Editing a nanobody against a serine aminopeptidase S33 domain-containing protein

The target, from Gammaproteobacteria, possibly one domain of a larger protein: MFERAVKLRFRGEAMKVPLIRFIEGPAGLTETAAFLCDLNKPMPSQALLLLHPHPLHGGTMGNKVITTIARVARDNGLAAVAFNFRGAGRSSGNWDHGDGELQDAAAVASLMITQGVTKLCLAGFSFGGSIAARLVVPLKTSHPDCEVIDLLQVAPAVENFPIGPELVVDVPCKVIFNSDDEVVSPKAIADYADIIGASVNRSESGGHFFHGKLTRLKVAVTSHYQSRGLV

The starting nanobody (VHH): EVQLVESGGGLVQPGGSLRLSCAASGFTFSSYYMSWVRQAPGKGLEWIGRINTDGSTKYNPSLKSLVTISRDNSKNTLYLQMNSLRAEDTATYYCARLITILSVGDEIWGQGTTVTVSS

The two are predicted to dock like this:
């Protein structure tokens, strides 16, 4: 039996366990975690999809940047779904360097939409930030009755997983990053944000992983969602 | 009560074949996609494949040559035929009704049936 609540590694959180479900994704099983919602039930019309970073950067849905965003959403009444890309956590398949992972994200998003989501928020960290951006156009094409209403990218992996200029600029976008990012060039992130017309939250310190700065990240994410009227 | 009950597991020699069954009850079996999943000792879950309501199938590419999934809607029964079995196919095999965009409903798992491939 795999339905029992499983305490995911949301380090620093000893409170609520998300609802864990396995769905069929493009590579077999996709492990999901739902906050304030259930993929097996009608979904709220507005919901957030969370996209985790590369395995080498703590890449599961339990990553601390991802769980910080999830906690902001939960604490403010915004339903959220996180999932593990192929080959991460208990999800089937193997890392596919972006193409298969885009398909994984699309499958989870499509299920959310089929279950009732009409206003979808996307948030991703590093690699997940790049996939979140790449997901916008395919979702508009396959689900024209669902609006992607927000895109939040934390330190998107714009060098190793570039985001093409074809990204739809009609989606309000926030890019959060630190000037001392040691993994993705801060200049590359800033240039990317400029090209796509994103609003920017840039701090002097925190590195790529926001070590010792997750409280500042929490404030920035909360402020963003409040300013957007999403919470 | 919704149930999935697997049967047909046991000890089999390398190179042998085995057919697993999964009896479904408490829901309209013919209206749902059905899947097989396995878990080798000490390993994670491995998706084997699914069969659609029309009988068409999709398989894990690494297992496609070893397995055939079929269903008999008149008997509410799902089948997994496995051939040319190897030691690494030793696992607990689960019948499941998984959530998909084409077959939404409560996720349901059987208790599993154990297959041991050993000389």
């Amino acid at each position: 039996m795999f339905e029992r609540a499983v305490k995911l590694r949301f380090r620093g959180e000893a409170m609520k366990v998300p609802l864990i479900r396995f769905i069929e994704g493009p590579a077999g099983l996709t492990e999901t975690a739902a906050f304030l919602c259930d993929l097996n039930k009608p979904m709220p019309s507005q919901a957030l999809l969370l996209l985790h970073p590369h395995p080498l950067h703590g890449g599961t849905m339990g990553n601390k940047v991802i769980t910080t965003i999830a906690r902001v959403a939960r604490d403010n009444g915004l339903a959220a779904v996180a999932f593990n890309f192929r080959g991460a956590g208990r999800s089937s398949g193997n890392w596919d360097h972006g193409d298969g992972e885009l398909q994984d994200a699309a499958a989870v998003a499509s299920l959310m939409i089929t279950q009732g989501v009409t206003k979808l928020c996307l948030a991703g960290f590093s690699f997940g930030g790049s996939i979140a951006a790449r997901l916008v156009v395919p979702l508009k094409t396959s689900h024209p009755d669902c609006e992607v209403i927000d895109l939040l990218q934390v330190a998107p992996a714009v060098e190793n997983f570039p985001i093409g200029p074809e990204l739809v600029v009609d989606v309000p976008c926030k890019v959060i990053f630190n000037s001392d990012d040691e993994v993705v060039s801060p200049k590359a992130i800033a240039d990317y944000a400029d090209i796509i017309g994103a609003s920017v939250n840039r701090s002097e310190s925190g590195g790529h992983f926001f070590h010792g700065k997750l409280t500042r990240l929490k404030v920035a994410v909360t402020s963003h969602y409040q300013s957007r009227g999403l919470v | 009560e919704v149930q999935l009950v697997e049967s047909g597991g046991g000890l089999v020699q390398p190179g042998g074949s085995l057919r697993l069954s999964c009896a479904a009850s408490g829901f309209t079996f013919s209206s749902y996609y059905m899947s097989w999943v396995r878990q080798a000792p000490g390993k994670g879950l491995e998706w084997i494949g699914r069969i659609n309501t029309d009988g068409s199938t999709k398989y894990n590419p690494s297992l496609k040559s070893l397995v055939t999934i079929s269903r008999d809607n008149s008997k509410n029964t799902l089948y997994l035929q496995m051939n040319s079995l190897r030691a690494e196919d030793t696992a607990t095999y689960y019948c499941a009704r998984l959530i998909t965009i084409l077959s939404v409903g409560d996720e349901i798992w059987g208790q599993g049936t154990t297959v041991t491939v050993s000389s």

Numbering is sequential along each chain and follows no antibody scheme. The site spans the target's strand residues R21 to E24 and L29, nearby loop residues such as N40, and helical residues including F2, S110, L111 and Q115.

At the start, the binder's framework residues V37, L45, W47 and W109 cover a hydrophobic patch formed by target F2, F22 and L29. Binder R50, in CDR2, forms a salt bridge with target E24, while CDR3 reaches from the strand to the helix around target L111. All structures and outcomes here are computed rather than measured, so each verdict on binding is a prediction drawn from a modelled interface.

Each variant is made from, and compared with, the best design so far, called the reference. The starting design is the first reference.

Q: What does G105T+D106G, in CDR3, do?

A: Predicted binding is much weaker. In the reference, G105 only grazes target N40, while D106 hydrogen-bonds to N40 through both backbone and side chain. The variant cannot be placed reliably on the target, so its contacts are unknown. Removing the aspartate and shifting a flexible glycine may reshape the loop, but neither edit can be singled out.

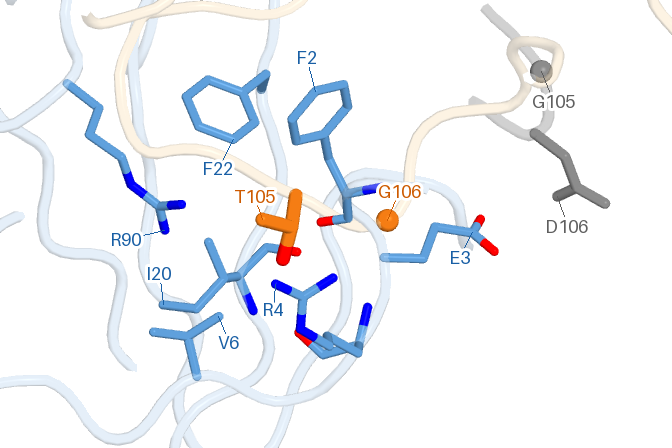
G105T+D106G laid onto the reference pose, with old side chains gray, new ones orange and target residues, including F2, I20 and F22, blue. Only one of the repeated predictions is pictured each time, with dashes for its possible hydrogen bonds; the text follows the consensus of the predictions, so the two can differ.

Q: How does the CDR3 pair I101L+D106Y fare?

A: The variant is far less likely to bind, by the model. Binder I101 rests against target S110 and L111, and leucine keeps its hydrophobic character but branches differently. Tyrosine puts a large ring in place of the small acid bonded to target N40. Either could disturb the fit, and no dependable complex emerges to show which.

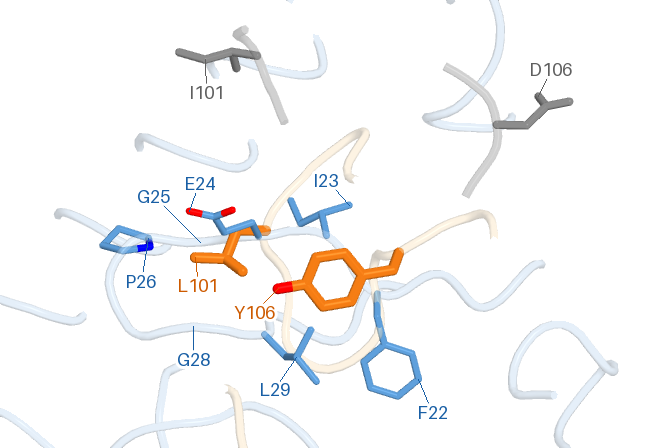
I101L+D106Y laid onto the reference pose, with target F22, I23, E24 and L29 among the residues shown.

Q: What happens with L98H+T100Y, also in CDR3?

A: Predicted binding falls sharply. Binder L98 lies against target L29, and T100 against target E24. The variant's placement is uncertain. Histidine may be too polar for the leucine contact, or tyrosine too large for the space beside E24, but the pair does not separate these possibilities.

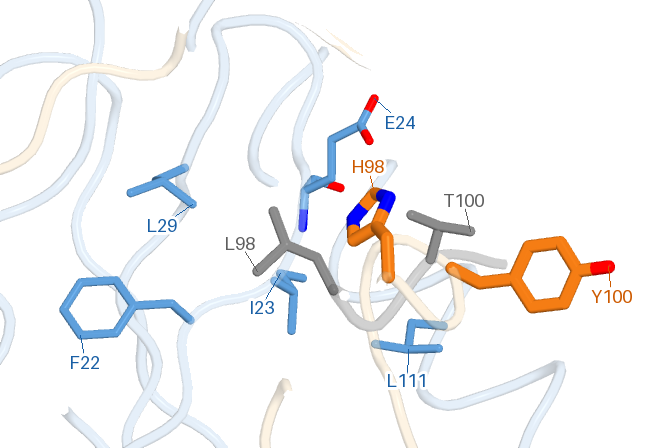
L98H+T100Y overlaid on the reference pose, with target F22, I23, E24, L29 and L111.

Q: What about S35R, in CDR1?

A: By the model, binding becomes much less likely. Binder S35 sits just within reach of target E24, so arginine could in principle offer a salt bridge, yet no convincing arrangement results. Binder W47, R50 and T100 already surround that glutamate, and a long side chain probably lacks room.

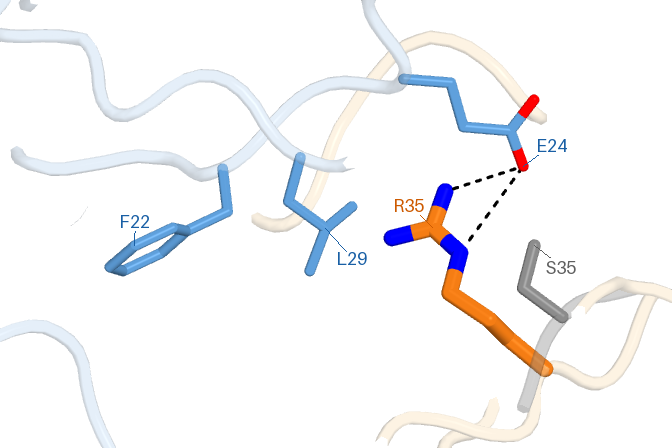
S35R with target F22, E24 and L29.

Q: Where does L98H+E107W, in CDR3, lead?

A: It leads to far weaker predicted binding. The binder again gives up the leucine beside target L29, while E107, which only brushes target R21, F22 and N40, becomes a bulky aromatic. The new contacts cannot be read with confidence. Both variants carrying L98H fare badly, which casts suspicion on it without isolating it.

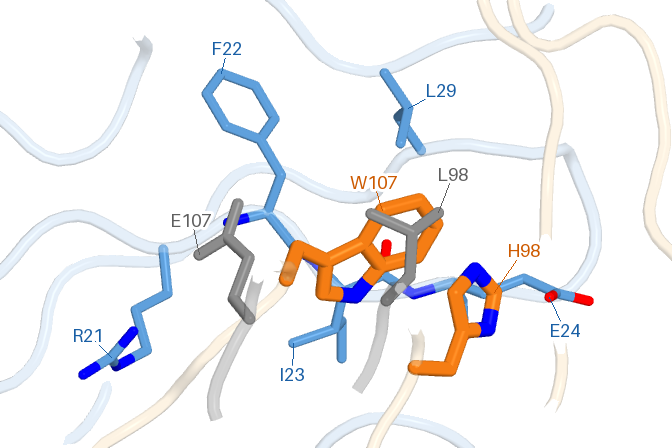
L98H+E107W laid onto the reference pose, with target R21 to E24 and L29.

Q: What is the effect of V104P, in CDR3?

A: Predicted binding is about the same. Valine touches target Q115, whereas proline has no consistent partner. Elsewhere, binder K58 in CDR2 gains a hydrogen bond to the backbone of target P26. The loss and gain may offset each other, or both may be minor. The edit is not carried forward.

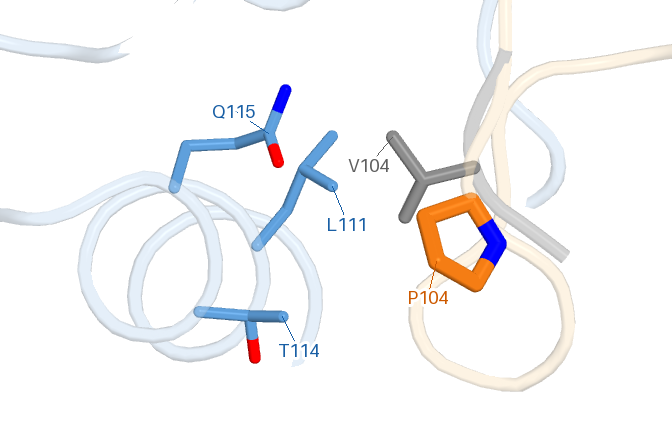
V104P with target L111, T114 and Q115.

Q: How does T100E, in CDR3, compare?

A: This variant is much less likely to bind, by the model. Binder T100 sits against target E24, and the edit would bring a longer, negatively charged side chain next to that acid. Repulsion or crowding is a reasonable inference, though there is no reliable structure to confirm it.

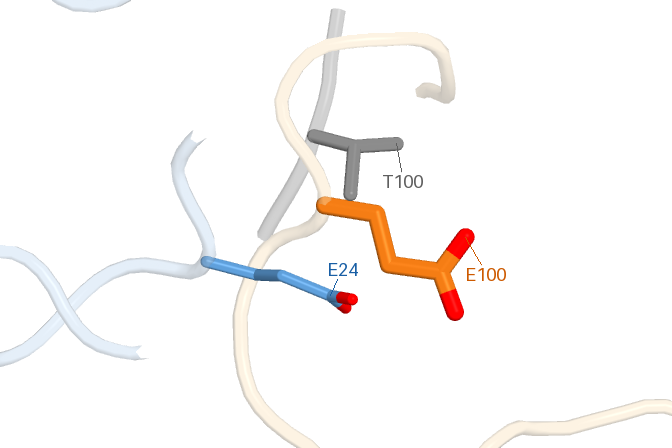
T100E with target E24.

Q: What comes of G105H+D106M, in CDR3?

A: Predicted binding is far weaker. Histidine adds bulk where the binder's glycine skims target N40, and methionine cannot reproduce the aspartate's side-chain hydrogen bond. The model finds no settled position for the variant. The larger residues may distort this part of the loop, although their separate effects are unknown.

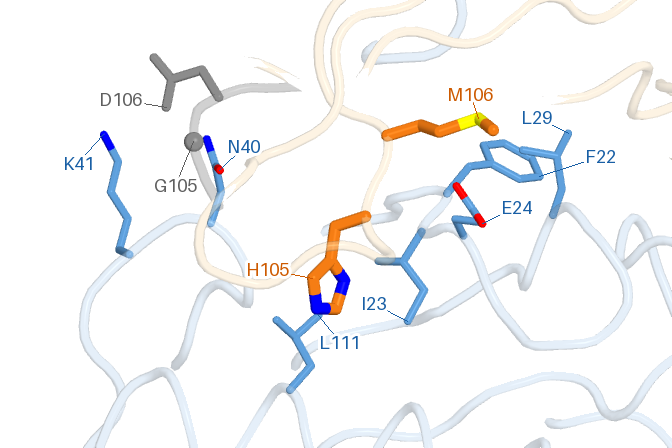
G105H+D106M overlaid on the reference pose, with target residues including F22, N40, K41 and L111.

Q: And V104D+D106T, in the same loop?

A: The model rates binding as much less likely. A charge replaces the valine that meets target Q115, and a branched, neutral residue replaces the aspartate bonded to target N40. No trustworthy new contacts are available. Every variant that edits binder D106 has fared badly, but each has a second edit, so the aspartate is not proven essential.

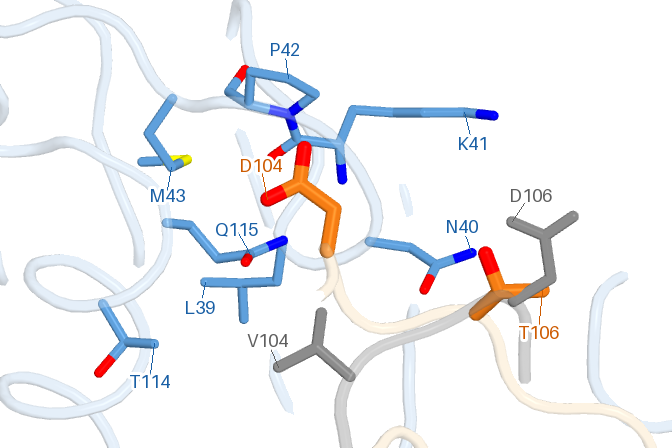
V104D+D106T laid onto the reference pose, with target L39 to M43, T114 and Q115.

Q: What does L98Y do on its own?

A: It greatly weakens predicted binding. The CDR3 leucine that meets target L29 becomes a larger ring with a polar tip, and the binder's position is no longer well defined. Together with the histidine variants, this suggests a space suited to an aliphatic side chain of modest size.

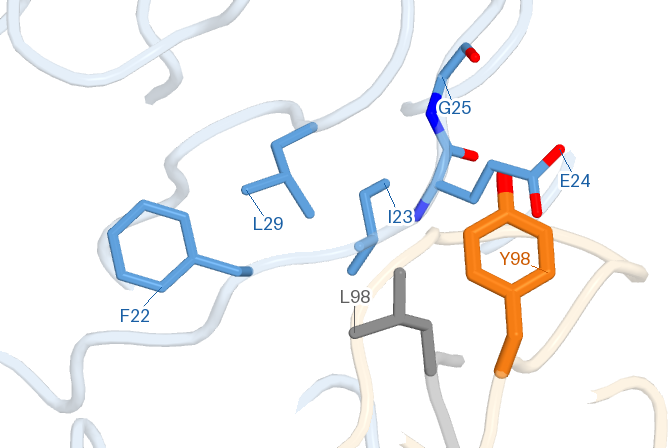
L98Y overlaid on the reference pose, with target F22 to G25 and L29.

Q: How does E107Y, in CDR3, turn out?

A: Binding is far less likely, by the model. Binder E107 has only glancing contact with target R21, F22 and N40, and the variant cannot be placed with any certainty, so the contacts do not explain so large a drop. As with tryptophan here, lost charge or added aromatic bulk could be responsible.

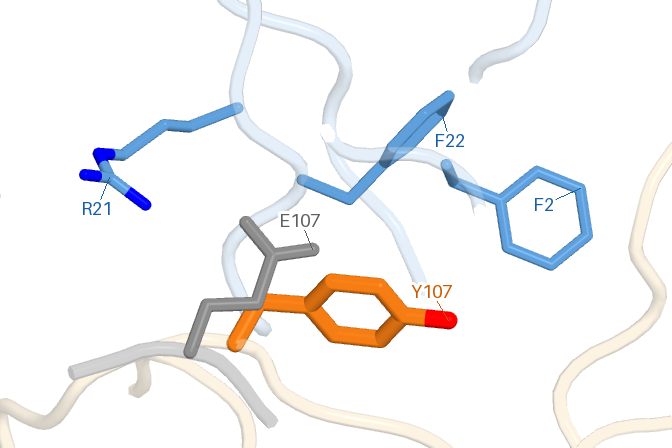
E107Y laid onto the reference pose, with target F2, R21 and F22.

Q: What follows from I99P, in CDR3?

A: Predicted binding is stronger, and this variant becomes the reference. Isoleucine contacts target R21, I23, N40 and L111. Of these, proline keeps only I23, and it preserves the backbone-to-backbone hydrogen bond with target E24. Proline has no amide hydrogen to donate, but its carbonyl can still accept a bond.

Elsewhere, binder S35 and W47 gain hydrogen bonds to target E24, and W47 also meets target A27. Binder D106 loses its bonds to target N40, so those are dispensable in this setting. Proline may stiffen the loop in a shape that seats the binder better around E24.

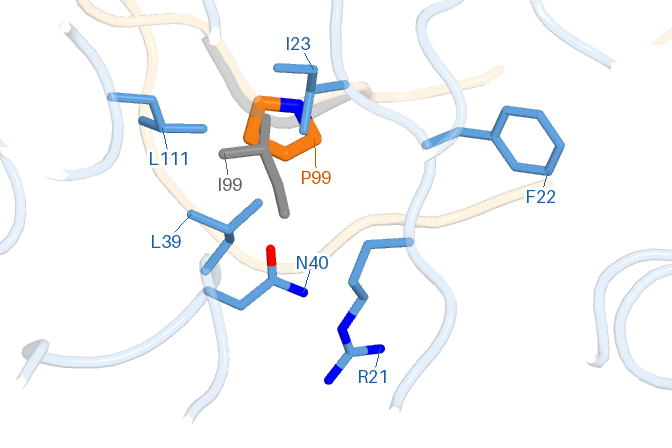
I99P with target R21, F22, I23, L39, N40 and L111.

Q: With I99P in place, what does S35M do?

A: Predicted binding drops steeply, and the edit is dropped with it. In the reference, this CDR1 serine hydrogen-bonds to target E24, which methionine's side chain cannot do. No reliable complex is obtained. Since arginine also fares badly here, the position probably needs a small residue, with serine's hydroxyl an added benefit.

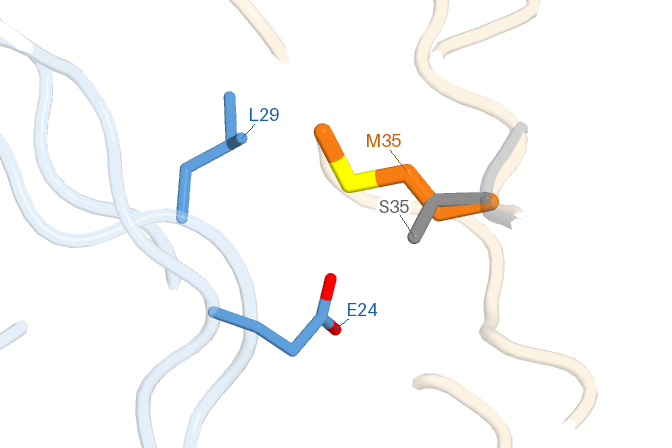
S35M overlaid on the reference pose, with target E24 and L29.

Q: What does I101V+V104P, in CDR3, do to the reference?

A: The variant is much more likely to bind, by the model, and becomes the reference. The shorter V101 stays against target S110 but gives up target L111. Binder V104 only skims target L111, T114 and Q115, whereas P104 settles against T114. In the framework, binder Y94 loses a contact with target M1.

These modest shifts do not fully explain the gain, though a trimmer, stiffer loop may fit the helix better. V104P alone makes little difference in the starting design, so the benefit could come from I101V, from the pair, or from their combination with I99P.

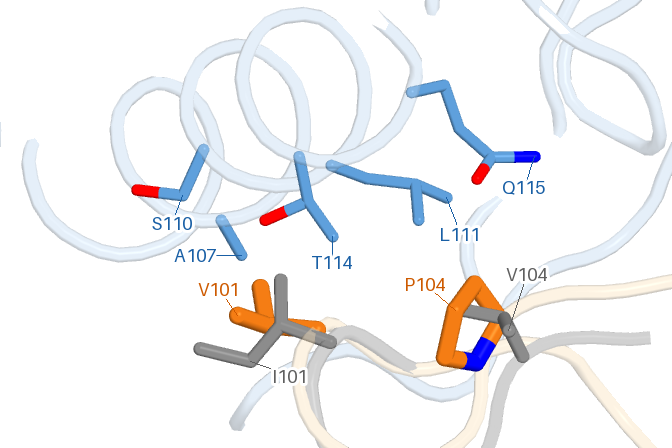
I101V+V104P with target A107, S110, L111, T114 and Q115.

The best design overall carries I99P+I101V+V104P, and its predicted binding is far stronger than the start's, with a confidently modelled interface: EVQLVESGGGLVQPGGSLRLSCAASGFTFSSYYMSWVRQAPGKGLEWIGRINTDGSTKYNPSLKSLVTISRDNSKNTLYLQMNSLRAEDTATYYCARLPTVLSPGDEIWGQGTTVTVSS

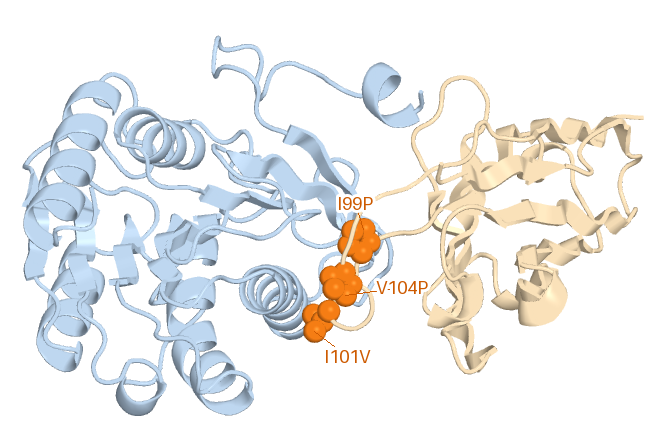
The whole final complex, with the target pale blue, the binder pale orange and the side chains of I99P+I101V+V104P as orange spheres.

The predictions favor a binder that surrounds target E24 with complementary partners: a salt bridge from R50, hydrogen bonds from the small S35 and from W47, a backbone bond from P99, and a compact, neutral T100 alongside. They also favor keeping the hydrophobic framework face, where binder V37, L45, W47, Y94 and W109 cover target F2, F22 and L29, although no variant tests these residues or R50.

In CDR3, the favored pattern is an aliphatic L98 and a rigid P99 against target I23, with compact V101 and P104 against target S110 and T114 respectively. Polar residues complete the final model: binder D106 forms a salt bridge with target K41, E107 hydrogen-bonds to the backbone of target F22, and K58 in CDR2 does the same with target P26.

The predictions argue against long side chains at binder position 35, aromatic rings at 98 or 107, and an acid at 100. Replacing binder G105 or D106 also looks risky, though that evidence comes only from paired edits.